Student: Which surface of the target does this nanobody cover? The target is a C-type lysozyme inhibitor domain-containing protein from Weeksellaceae.

Target sequence: MKNCFLVLTLAATLFTACSKPENNNTENAESSLEQEAQILKCENGSTLTAIYFADGDMVAVKIKKDQEKEEKLSARGTNQNGDPFFGNSTYTWELLEDGKAGRLTHKDGSDCIYR

Starting nanobody: QVQLVESGGGLVQAGGSLRLSCAASGRTDSLYLMGWYRQAPGKQRELVAAIINGRIIVYGDFVKGRFTISRGNAKNTVYLQMNSLSVEDTAVYYCAARPYNPRLFFNISARAIDYWGQGTQVTVSS

Predicted complex (target, then binder):
Amino acid sequence: MKNCFLVLTLAATLFTACSKPENNNTENAESSLEQEAQILKCENGSTLTAIYFADGDMVAVKIKKDQEKEEKLSARGTNQNGDPFFGNSTYTWELLEDGKAGRLTHKDGSDCIYR
Amino acid sequence: QVQLVESGGGLVQAGGSLRLSCAASGRTDSLYLMGWYRQAPGKQRELVAAIINGRIIVYGDFVKGRFTISRGNAKNTVYLQMNSLSVEDTAVYYCAARPYNPRLFFNISARAIDYWGQGTQVTVSS
């Protein structure tokens, strides 16, 4: 009843099929969403999740970097290599390697490739 | 040059499930988007779900976790698993495909689709 899933919710629960979240609580539809949300990693240890969704006639993406708040990025076009990219006033998310990786660039110019 | 054939539609009671299939044939090696759109009487065709570039999955807002799009091992087939159906899901469901087009890339409007199947009726009774 309660806690069929805690977030685990403490993050480590990814080995656990169910976790105990307060804010965390699963039903968090967690099990289903894990099929869609992949945690990508930068070589500096930072993590990113990216979830694509329909925003009117275009695809958009919600990103969550580390423990920062989730941000929405809108489709902006393709780069010179034809790779799609998304952006808002703070970040640009450029898909690489046929979508297996991406470059997240902050408006201050810093960036990392997440895999 | 691409033909799309849907199957799996039918009559189902509210709360029930259906699984739609779409097989693509012809020049399928360049398809960039494959997915499902639906059209209820008097409404415009709207996105249900799509797989873009074989990897990016997008759902229409009304899906709310009830439907799942997937791809067959042969890559020429897409499926739509529909659970928790309600009367509002009654519509003709169309398979859709589009080759890569850099002018459209992530445009998901029905107007940006190149190939349509004939449609399969899904009717949900209360």
């Amino acid at each position: 009843m309660k806690n069929c899933f805690l977030v685990l919710t403490l993050a480590a629960t990814l080995f656990t099929a169910c976790s105990k979240p307060e804010n965390n609580n699963t039903e968090n539809a967690e099990s289903s969403l894990e099929q869609e949300a992949q945690i990508l990693k930068c070589e500096n240890g930072s993590t990113l999740t990216a979830i694509y969704f329909a925003d009117g006639d275009m695809v958009a993406v919600k990103i969550k970097k580390d423990q920062e708040k989730e941000e929405k990025l809108s489709a902006r076009g393709t780069n010179q290599n034809g790779d799609p990219f998304f952006g808002n006033s703070t970040y640009t998310w450029e898909l690489l390697e046929d979508g297996k990786a991406g470059r997240l660039t902050h408006k201050d110019g810093s960036d990392c490739i997440y895999r | 040059q691409v033909q799309l054939v849907e199957s799996g539609g039918g009559l189902v009671q509210a709360g029930g499930s259906l699984r739609l299939s779409c097989a693509a044939s012809g020049r399928t090696d360049s398809l960039y988007l494959m997915g499902w759109y639906r059209q209820a009487p008097g409404k415009q065709r709207e996105l249900v779900a799509a797989i873009i570039n074989g990897r990016i999955i997008v759902y229409g807002d009304f899906v709310k976790g009830r439907f799942t799009i997937s791809r067959g091992n042969a890559k020429n087939t897409v499926y739509l698993q529909m659970n928790s159906l309600s009367v509002e899901d009654t519509a003709v469901y169309y398979c859709a495909a589009r080759p890569y087009n850099p002018r459209l890339f992530f445009n998901i409007s029905a107007r940006a689709i190149d190939y349509w199947g004939q449609g399969t009726q899904v009717t949900v009774s209360s």

Tutor: Its CDR2 and CDR3 lie across several strands and adjoining loops, where hydrophobic side chains sit beside charged ones. All the structures and binding outcomes we discuss are computed, not measured. Residues are numbered sequentially along each chain.

Student: The first round is I56S, where the binder's Ile56 in CDR2 rests against target Tyr52. What's the predicted binding outcome?

Tutor: A large reduction, so the starting design remains the running best. Ser56 still touches target Tyr52, but it may be too small to cover the ring well. Binder Arg55 no longer sits close to the like charge of target Lys100, which evidently doesn't compensate.

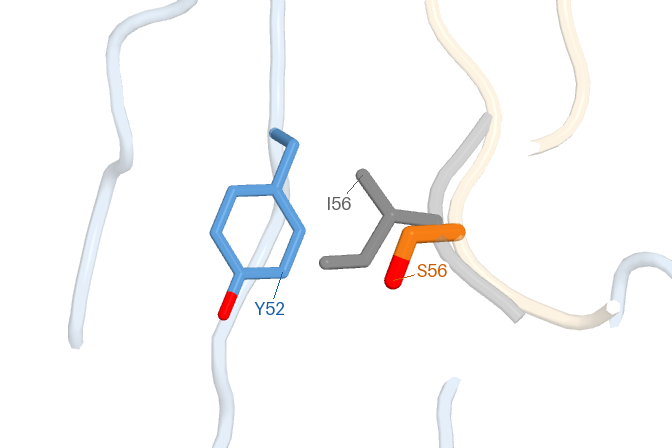
I56S beside target Tyr52, with the old side chain in gray, the new one in orange and target residues in blue. Only one of the repeated predictions is pictured each time, with dashes for its possible hydrogen bonds; the description keeps to bonds found in a majority of the models.

Student: I56N+F105L changes that same isoleucine and the binder's Phe105, which meets target Thr78 from CDR3. Is it true, as my colleague thinks, that this variant should bind more poorly?

Tutor: No, it is predicted to bind more strongly, and both mutations are carried forward. The pose shifts, with Asn56 against target Tyr52 and Leu105 against target Gly77. Leucine may fit more closely over a glycine's exposed backbone, but this round alone can't divide the credit.

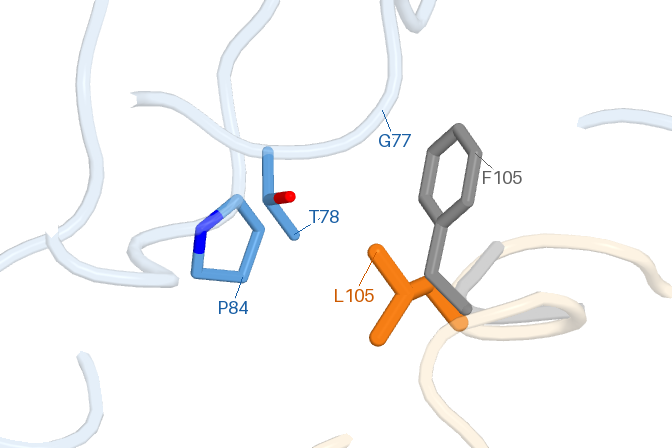
F105L near target Gly77, Thr78 and Pro84.

Student: Binder Val58 in CDR2 touches target Phe53, Ala54 and Val59. Binder Phe106 in CDR3 sits among target Val59, Pro84, Phe86 and Leu95, with a backbone hydrogen bond to Val59. Estimate whether V58Y+F106M improves, impairs or maintains binding.

Tutor: It likely impairs it greatly. In a different pose, Tyr58 meets target Leu33, Tyr52 and Val59. Met106 keeps the backbone bond and touches target Val59, Ala75 and Pro84, but loses Phe86 and Leu95. Tyrosine may be too bulky, methionine may fill the ring's place poorly, or both.

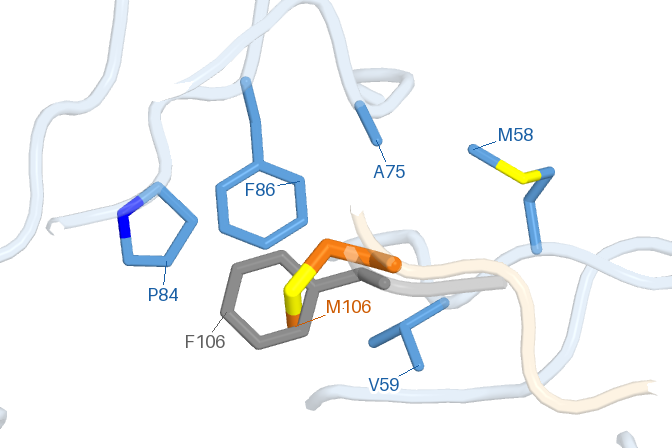
F106M among target Val59, Ala75, Pro84 and Phe86.

Student: Binder Arg55 in CDR2 hydrogen-bonds to the backbone of target Asp98 and lies against Gly99 and the positively charged Lys100. Would swapping the running best for R55V improve our hit?

Tutor: Yes, an improvement is predicted, and this becomes the running best. Val55 keeps the contacts with target Gly99 and Lys100. The pose shifts, and binder Asn53 now touches target Asp98 and bonds to its backbone. Removing a positive charge next to the lysine probably helps.

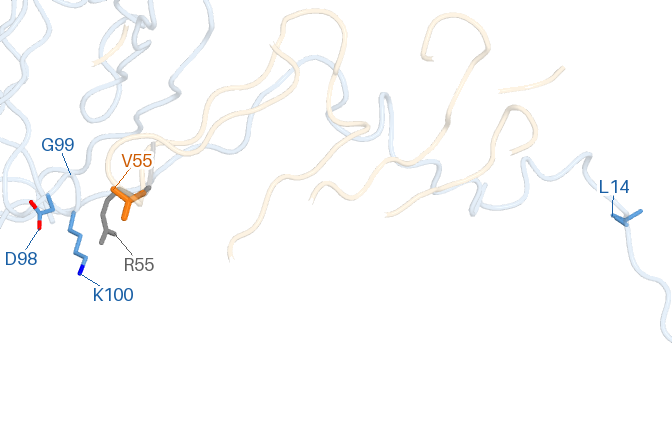
R55V beside target Asp98, Gly99 and Lys100.

Student: I'm deciding whether to order Y59L. The binder's Tyr59 in CDR2 leans on target Gln35. Should it bind better or worse than the running best?

Tutor: Worse; predicted binding drops. Leu59 still touches target Gln35 and adds a backbone hydrogen bond with target Ala54. Binder Ile57 and Thr68 also reach that glutamine, and binder Leu105 reaches target Thr78. These gains don't explain the decline.

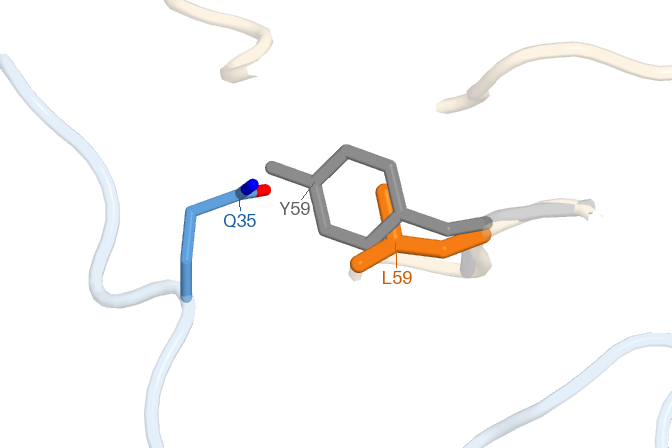
Y59L next to target Gln35.

Student: Binder Ile57 in CDR2 only grazes target Tyr52, while binder Leu105 rests on target Gly77. What's the outcome of I57Y+L105T?

Tutor: A large reduction in predicted binding. The pose shifts, Tyr57 still hardly reaches target Tyr52, and Thr105 sits against target Pro84 instead of Gly77. Binder Tyr59 gains a backbone bond with target Ala54. A short, polar threonine may replace leucine's packing poorly, though either mutation could be responsible.

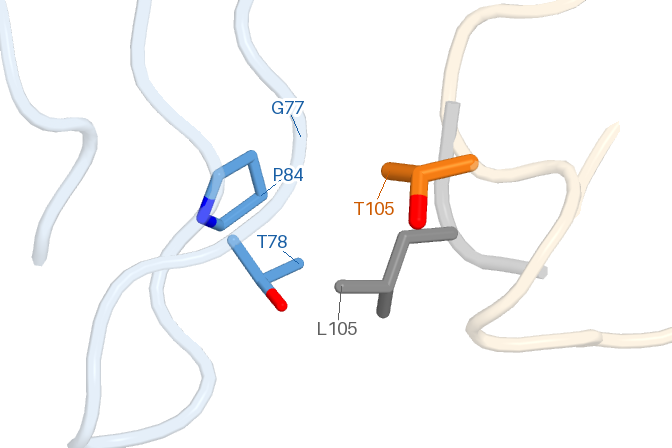
L105T near target Gly77, Thr78 and Pro84.

Student: N56R replaces the binder asparagine lying against target Tyr52. My colleague expects poorer binding than the running best. What is your opinion?

Tutor: The prediction agrees with your colleague. Arg56 reaches target Leu95 as well as Tyr52, and binder Leu105 and Phe106 pick up target Pro84 and Ala75, respectively. However, binder Asn53 loses its bond to the backbone of target Asp98. The long, charged side chain may disturb how CDR2 meets that loop.

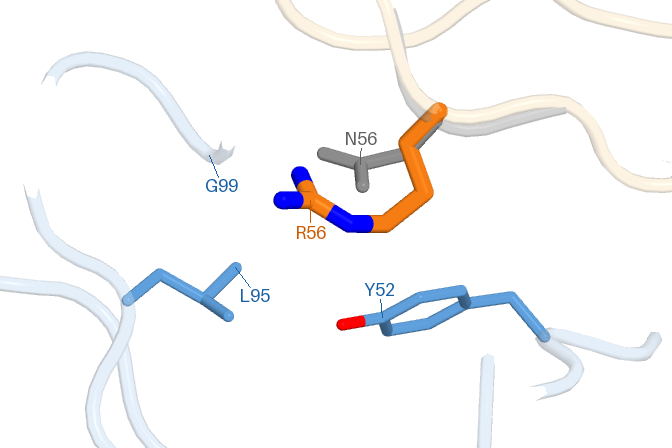
N56R among target Tyr52, Leu95 and Gly99.

Student: L105F restores the binder's original phenylalanine where leucine touches target Gly77. Would you estimate that it improves, impairs or maintains binding?

Tutor: It likely impairs it by a wide margin. Phe105 contacts target Thr78 and Pro84 instead of Gly77. This single mutation shows that leucine is favored over phenylalanine here, perhaps because the ring can't settle as closely against the strand. It also suggests that F105L contributes to the earlier paired gain.

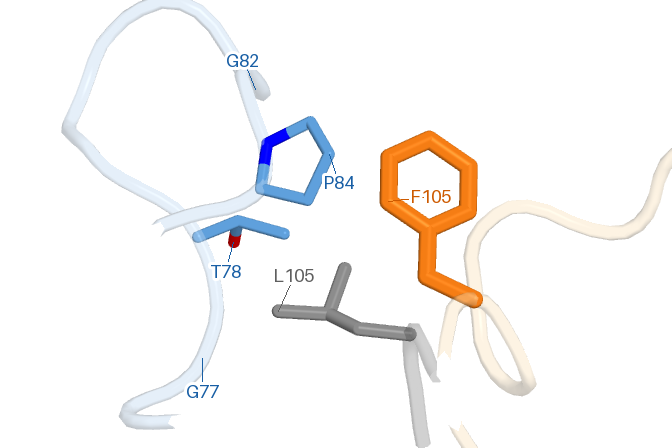
L105F near target Gly77, Thr78, Gly82 and Pro84.

Student: Binder Val55 sits against target Gly99 and Lys100. Would moving to V55N improve our hit?

Tutor: Yes, computed binding improves, and V55N joins the running best. Asn55 touches target Lys100 and makes two hydrogen bonds to the backbone of target Asp98, one through its own backbone and one through its side chain. Binder Asn53 lets go of that aspartate. The neutral amide probably suits this loop because it can bond without repelling the lysine.

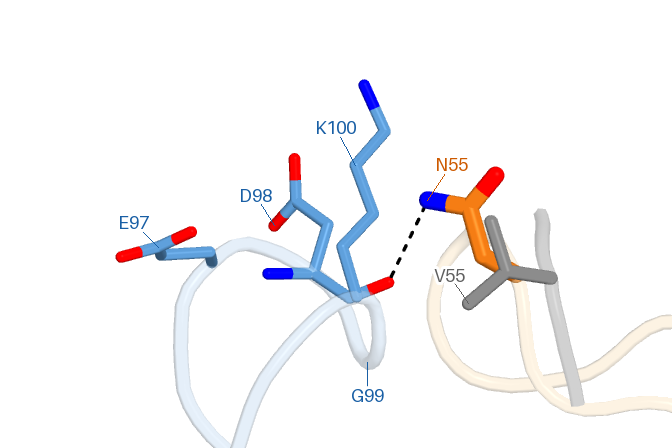
V55N beside target Glu97, Asp98, Gly99 and Lys100.

Student: I'm considering ordering I108R. Binder Ile108 in CDR3 nestles against target Ala54, Asp57 and Met58, with a backbone hydrogen bond to Asp57. Better or worse?

Tutor: Far worse; predicted binding drops sharply. The variant can't be placed reliably on the target, so there are no new contacts to describe. Arginine might look attractive near an aspartate, but this site probably depends on compact hydrophobic packing.

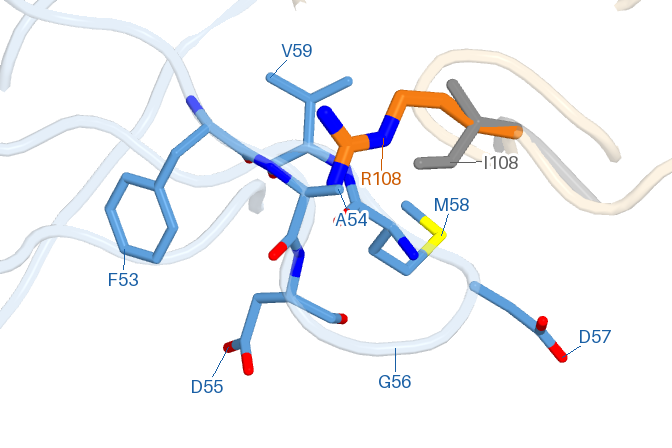
I108R overlaid on the earlier design's pose, near target Ala54, Asp57 and Met58.

Student: I52L+I108P changes that same isoleucine, along with binder Ile52 in CDR2, which just brushes target Val59. What's the binding outcome?

Tutor: A large predicted reduction, again without a trustworthy pose. Proline lacks a backbone amide hydrogen and constrains the loop, so it could disrupt the pairing with target Asp57. The effect of I52L can't be separated out.

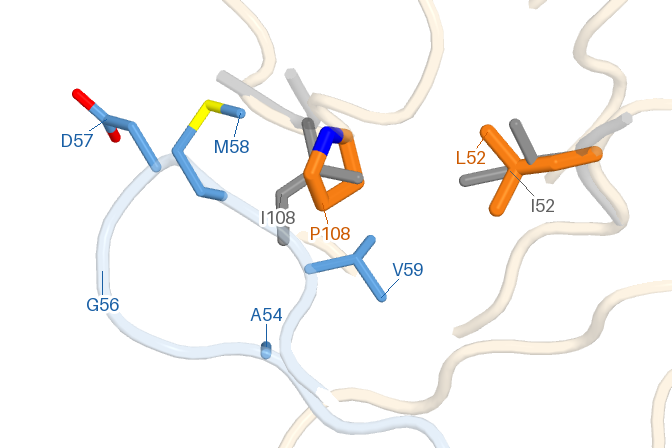
I52L+I108P overlaid on the earlier design's pose, near target Ala54, Asp57, Met58 and Val59.

Student: Binder Asn56 now touches target Tyr52 and also hydrogen-bonds to the backbone of target Gly99. Is my colleague right to expect poorer binding from N56Y?

Tutor: Yes, modelled binding is much poorer. Tyr56 touches target Tyr52, Leu95 and Gly99, but the hydrogen bond is gone. As the pose shifts, binder Asn55 loses its backbone-to-backbone bond with target Asp98 and its contact with Lys100, and binder Leu105 moves from target Gly77 to Pro84. The large ring seems to pry CDR2 away from the loop.

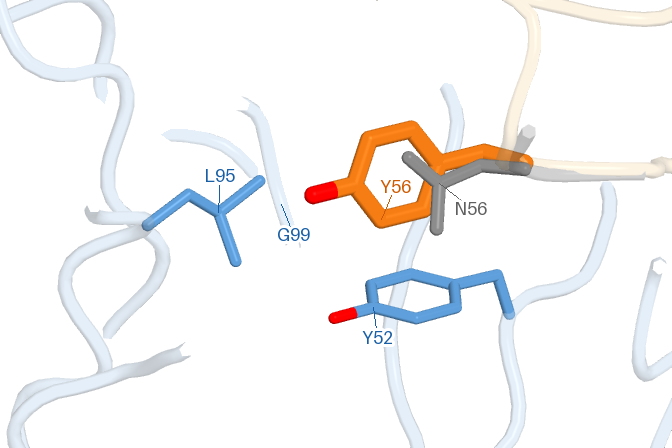
N56Y among target Tyr52, Leu95 and Gly99.

Student: Estimate the effect of V58F+I108M. Binder Val58 contacts target Phe53, Ala54 and Val59, and binder Ile108 contacts target Ala54, Asp57 and Met58.

Tutor: It likely impairs binding severely. Both new residues keep those partners, and Met108 retains the backbone bond and adds target Val59. Yet the pose shifts, and binder Asn55 loses both bonds to target Asp98 and its contact with Lys100. Extra bulk or altered shape at either position may displace the binder enough to break bonds elsewhere.

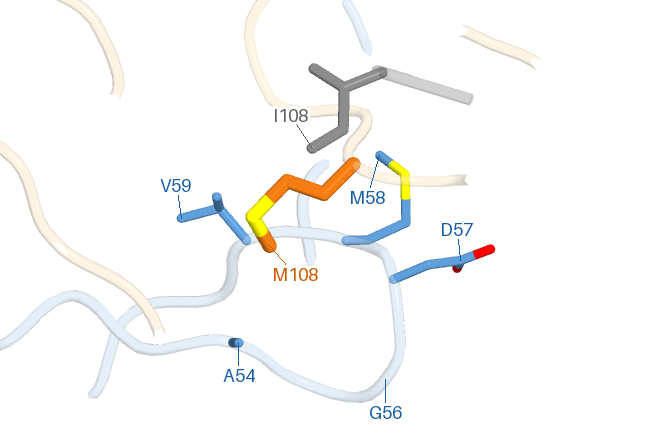
I108M near target Ala54, Asp57, Met58 and Val59.

Student: What about ordering N55G+N56I? Binder Asn55 bonds twice to target Asp98 and touches Lys100, while binder Asn56 bonds to target Gly99 and touches Tyr52. Better or worse than the running best?

Tutor: Worse; expected binding falls. Gly55 only skims target Asp98, and Ile56 touches target Tyr52 and Leu95 without bonding to Gly99. Binder Phe106 gains target Ala75. The added hydrophobic contact apparently doesn't repay the lost hydrogen bonds, though the pair leaves each mutation's share unclear.

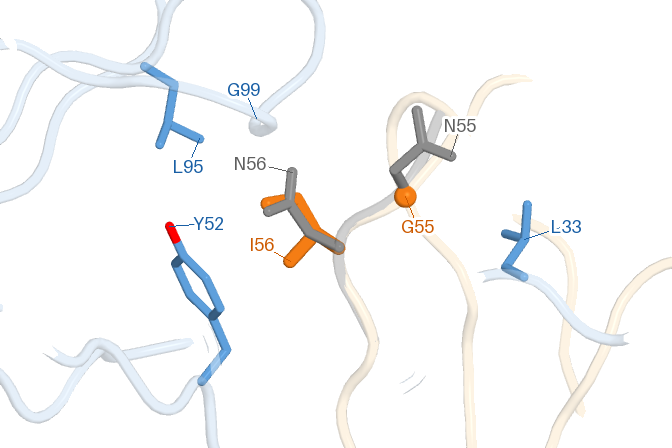
N55G+N56I with target Leu33, Tyr52, Leu95 and Gly99.

Student: Would N55G alone, replacing the binder asparagine that meets target Asp98 and Lys100, improve our hit?

Tutor: No, it is a predicted setback. Gly55 makes only glancing contact with target Asp98, and both hydrogen bonds disappear. Glycine could in principle keep the backbone bond, so the asparagine side chain probably helps hold this turn in position too.

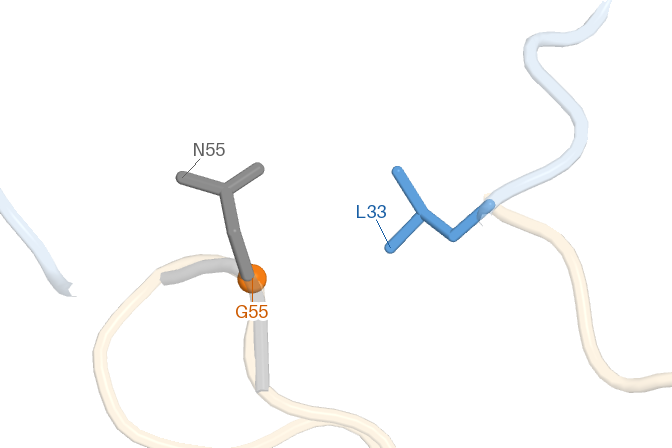
N55G shown with target Leu33.

Student: Which design is best overall?

Tutor: The one carrying R55N+I56N+F105L relative to the start. It is predicted to bind far better than the starting nanobody, and its interface is modelled with confidence.

Final sequence: QVQLVESGGGLVQAGGSLRLSCAASGRTDSLYLMGWYRQAPGKQRELVAAIINGNNIVYGDFVKGRFTISRGNAKNTVYLQMNSLSVEDTAVYYCAARPYNPRLLFNISARAIDYWGQGTQVTVSS

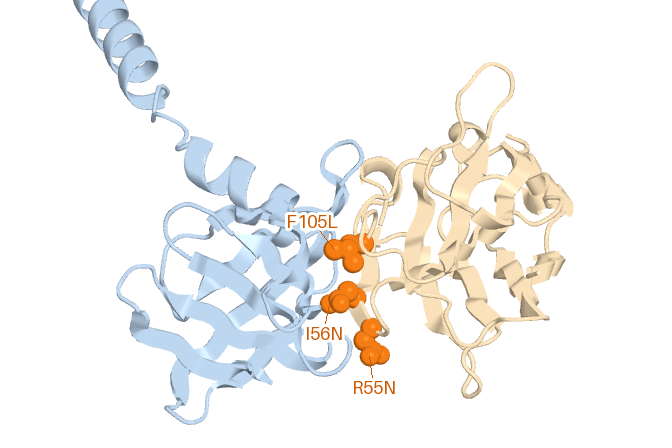
The whole final complex, with the target in pale blue, the binder in pale orange and side chains that differ from the start as orange spheres.

Student: So what does this target want from a binder?

Tutor: In CDR2, the predictions favor neutral amides at binder positions 55 and 56, bonding to the backbone of target Asp98 and Gly99. They also favor keeping the compact Val58 against target Phe53, Ala54 and Val59, and tyrosine over leucine at binder position 59.

In CDR3, they favor Leu105 over target Gly77 and Thr78, the aromatic Phe106 among target Val59, Pro84, Phe86 and Leu95, and the branched, hydrophobic Ile108 against target Ala54, Asp57 and Met58. Those last two binder residues also pair with the target's backbone, while binder Asn107 and Ser109 add contacts with target Met58 and Asp57. The case for binder Val58 and Phe106 is less certain, as they change only in paired mutations.

On the binder, the predictions argue against positive charge or glycine at 55, serine or large side chains at 56, phenylalanine at 105 and arginine at 108, and more tentatively against aromatic rings at 58 and proline at 108. Extra contacts tend not to pay when they cost the hydrogen bonds to the target's Asp98 and Gly99 loop.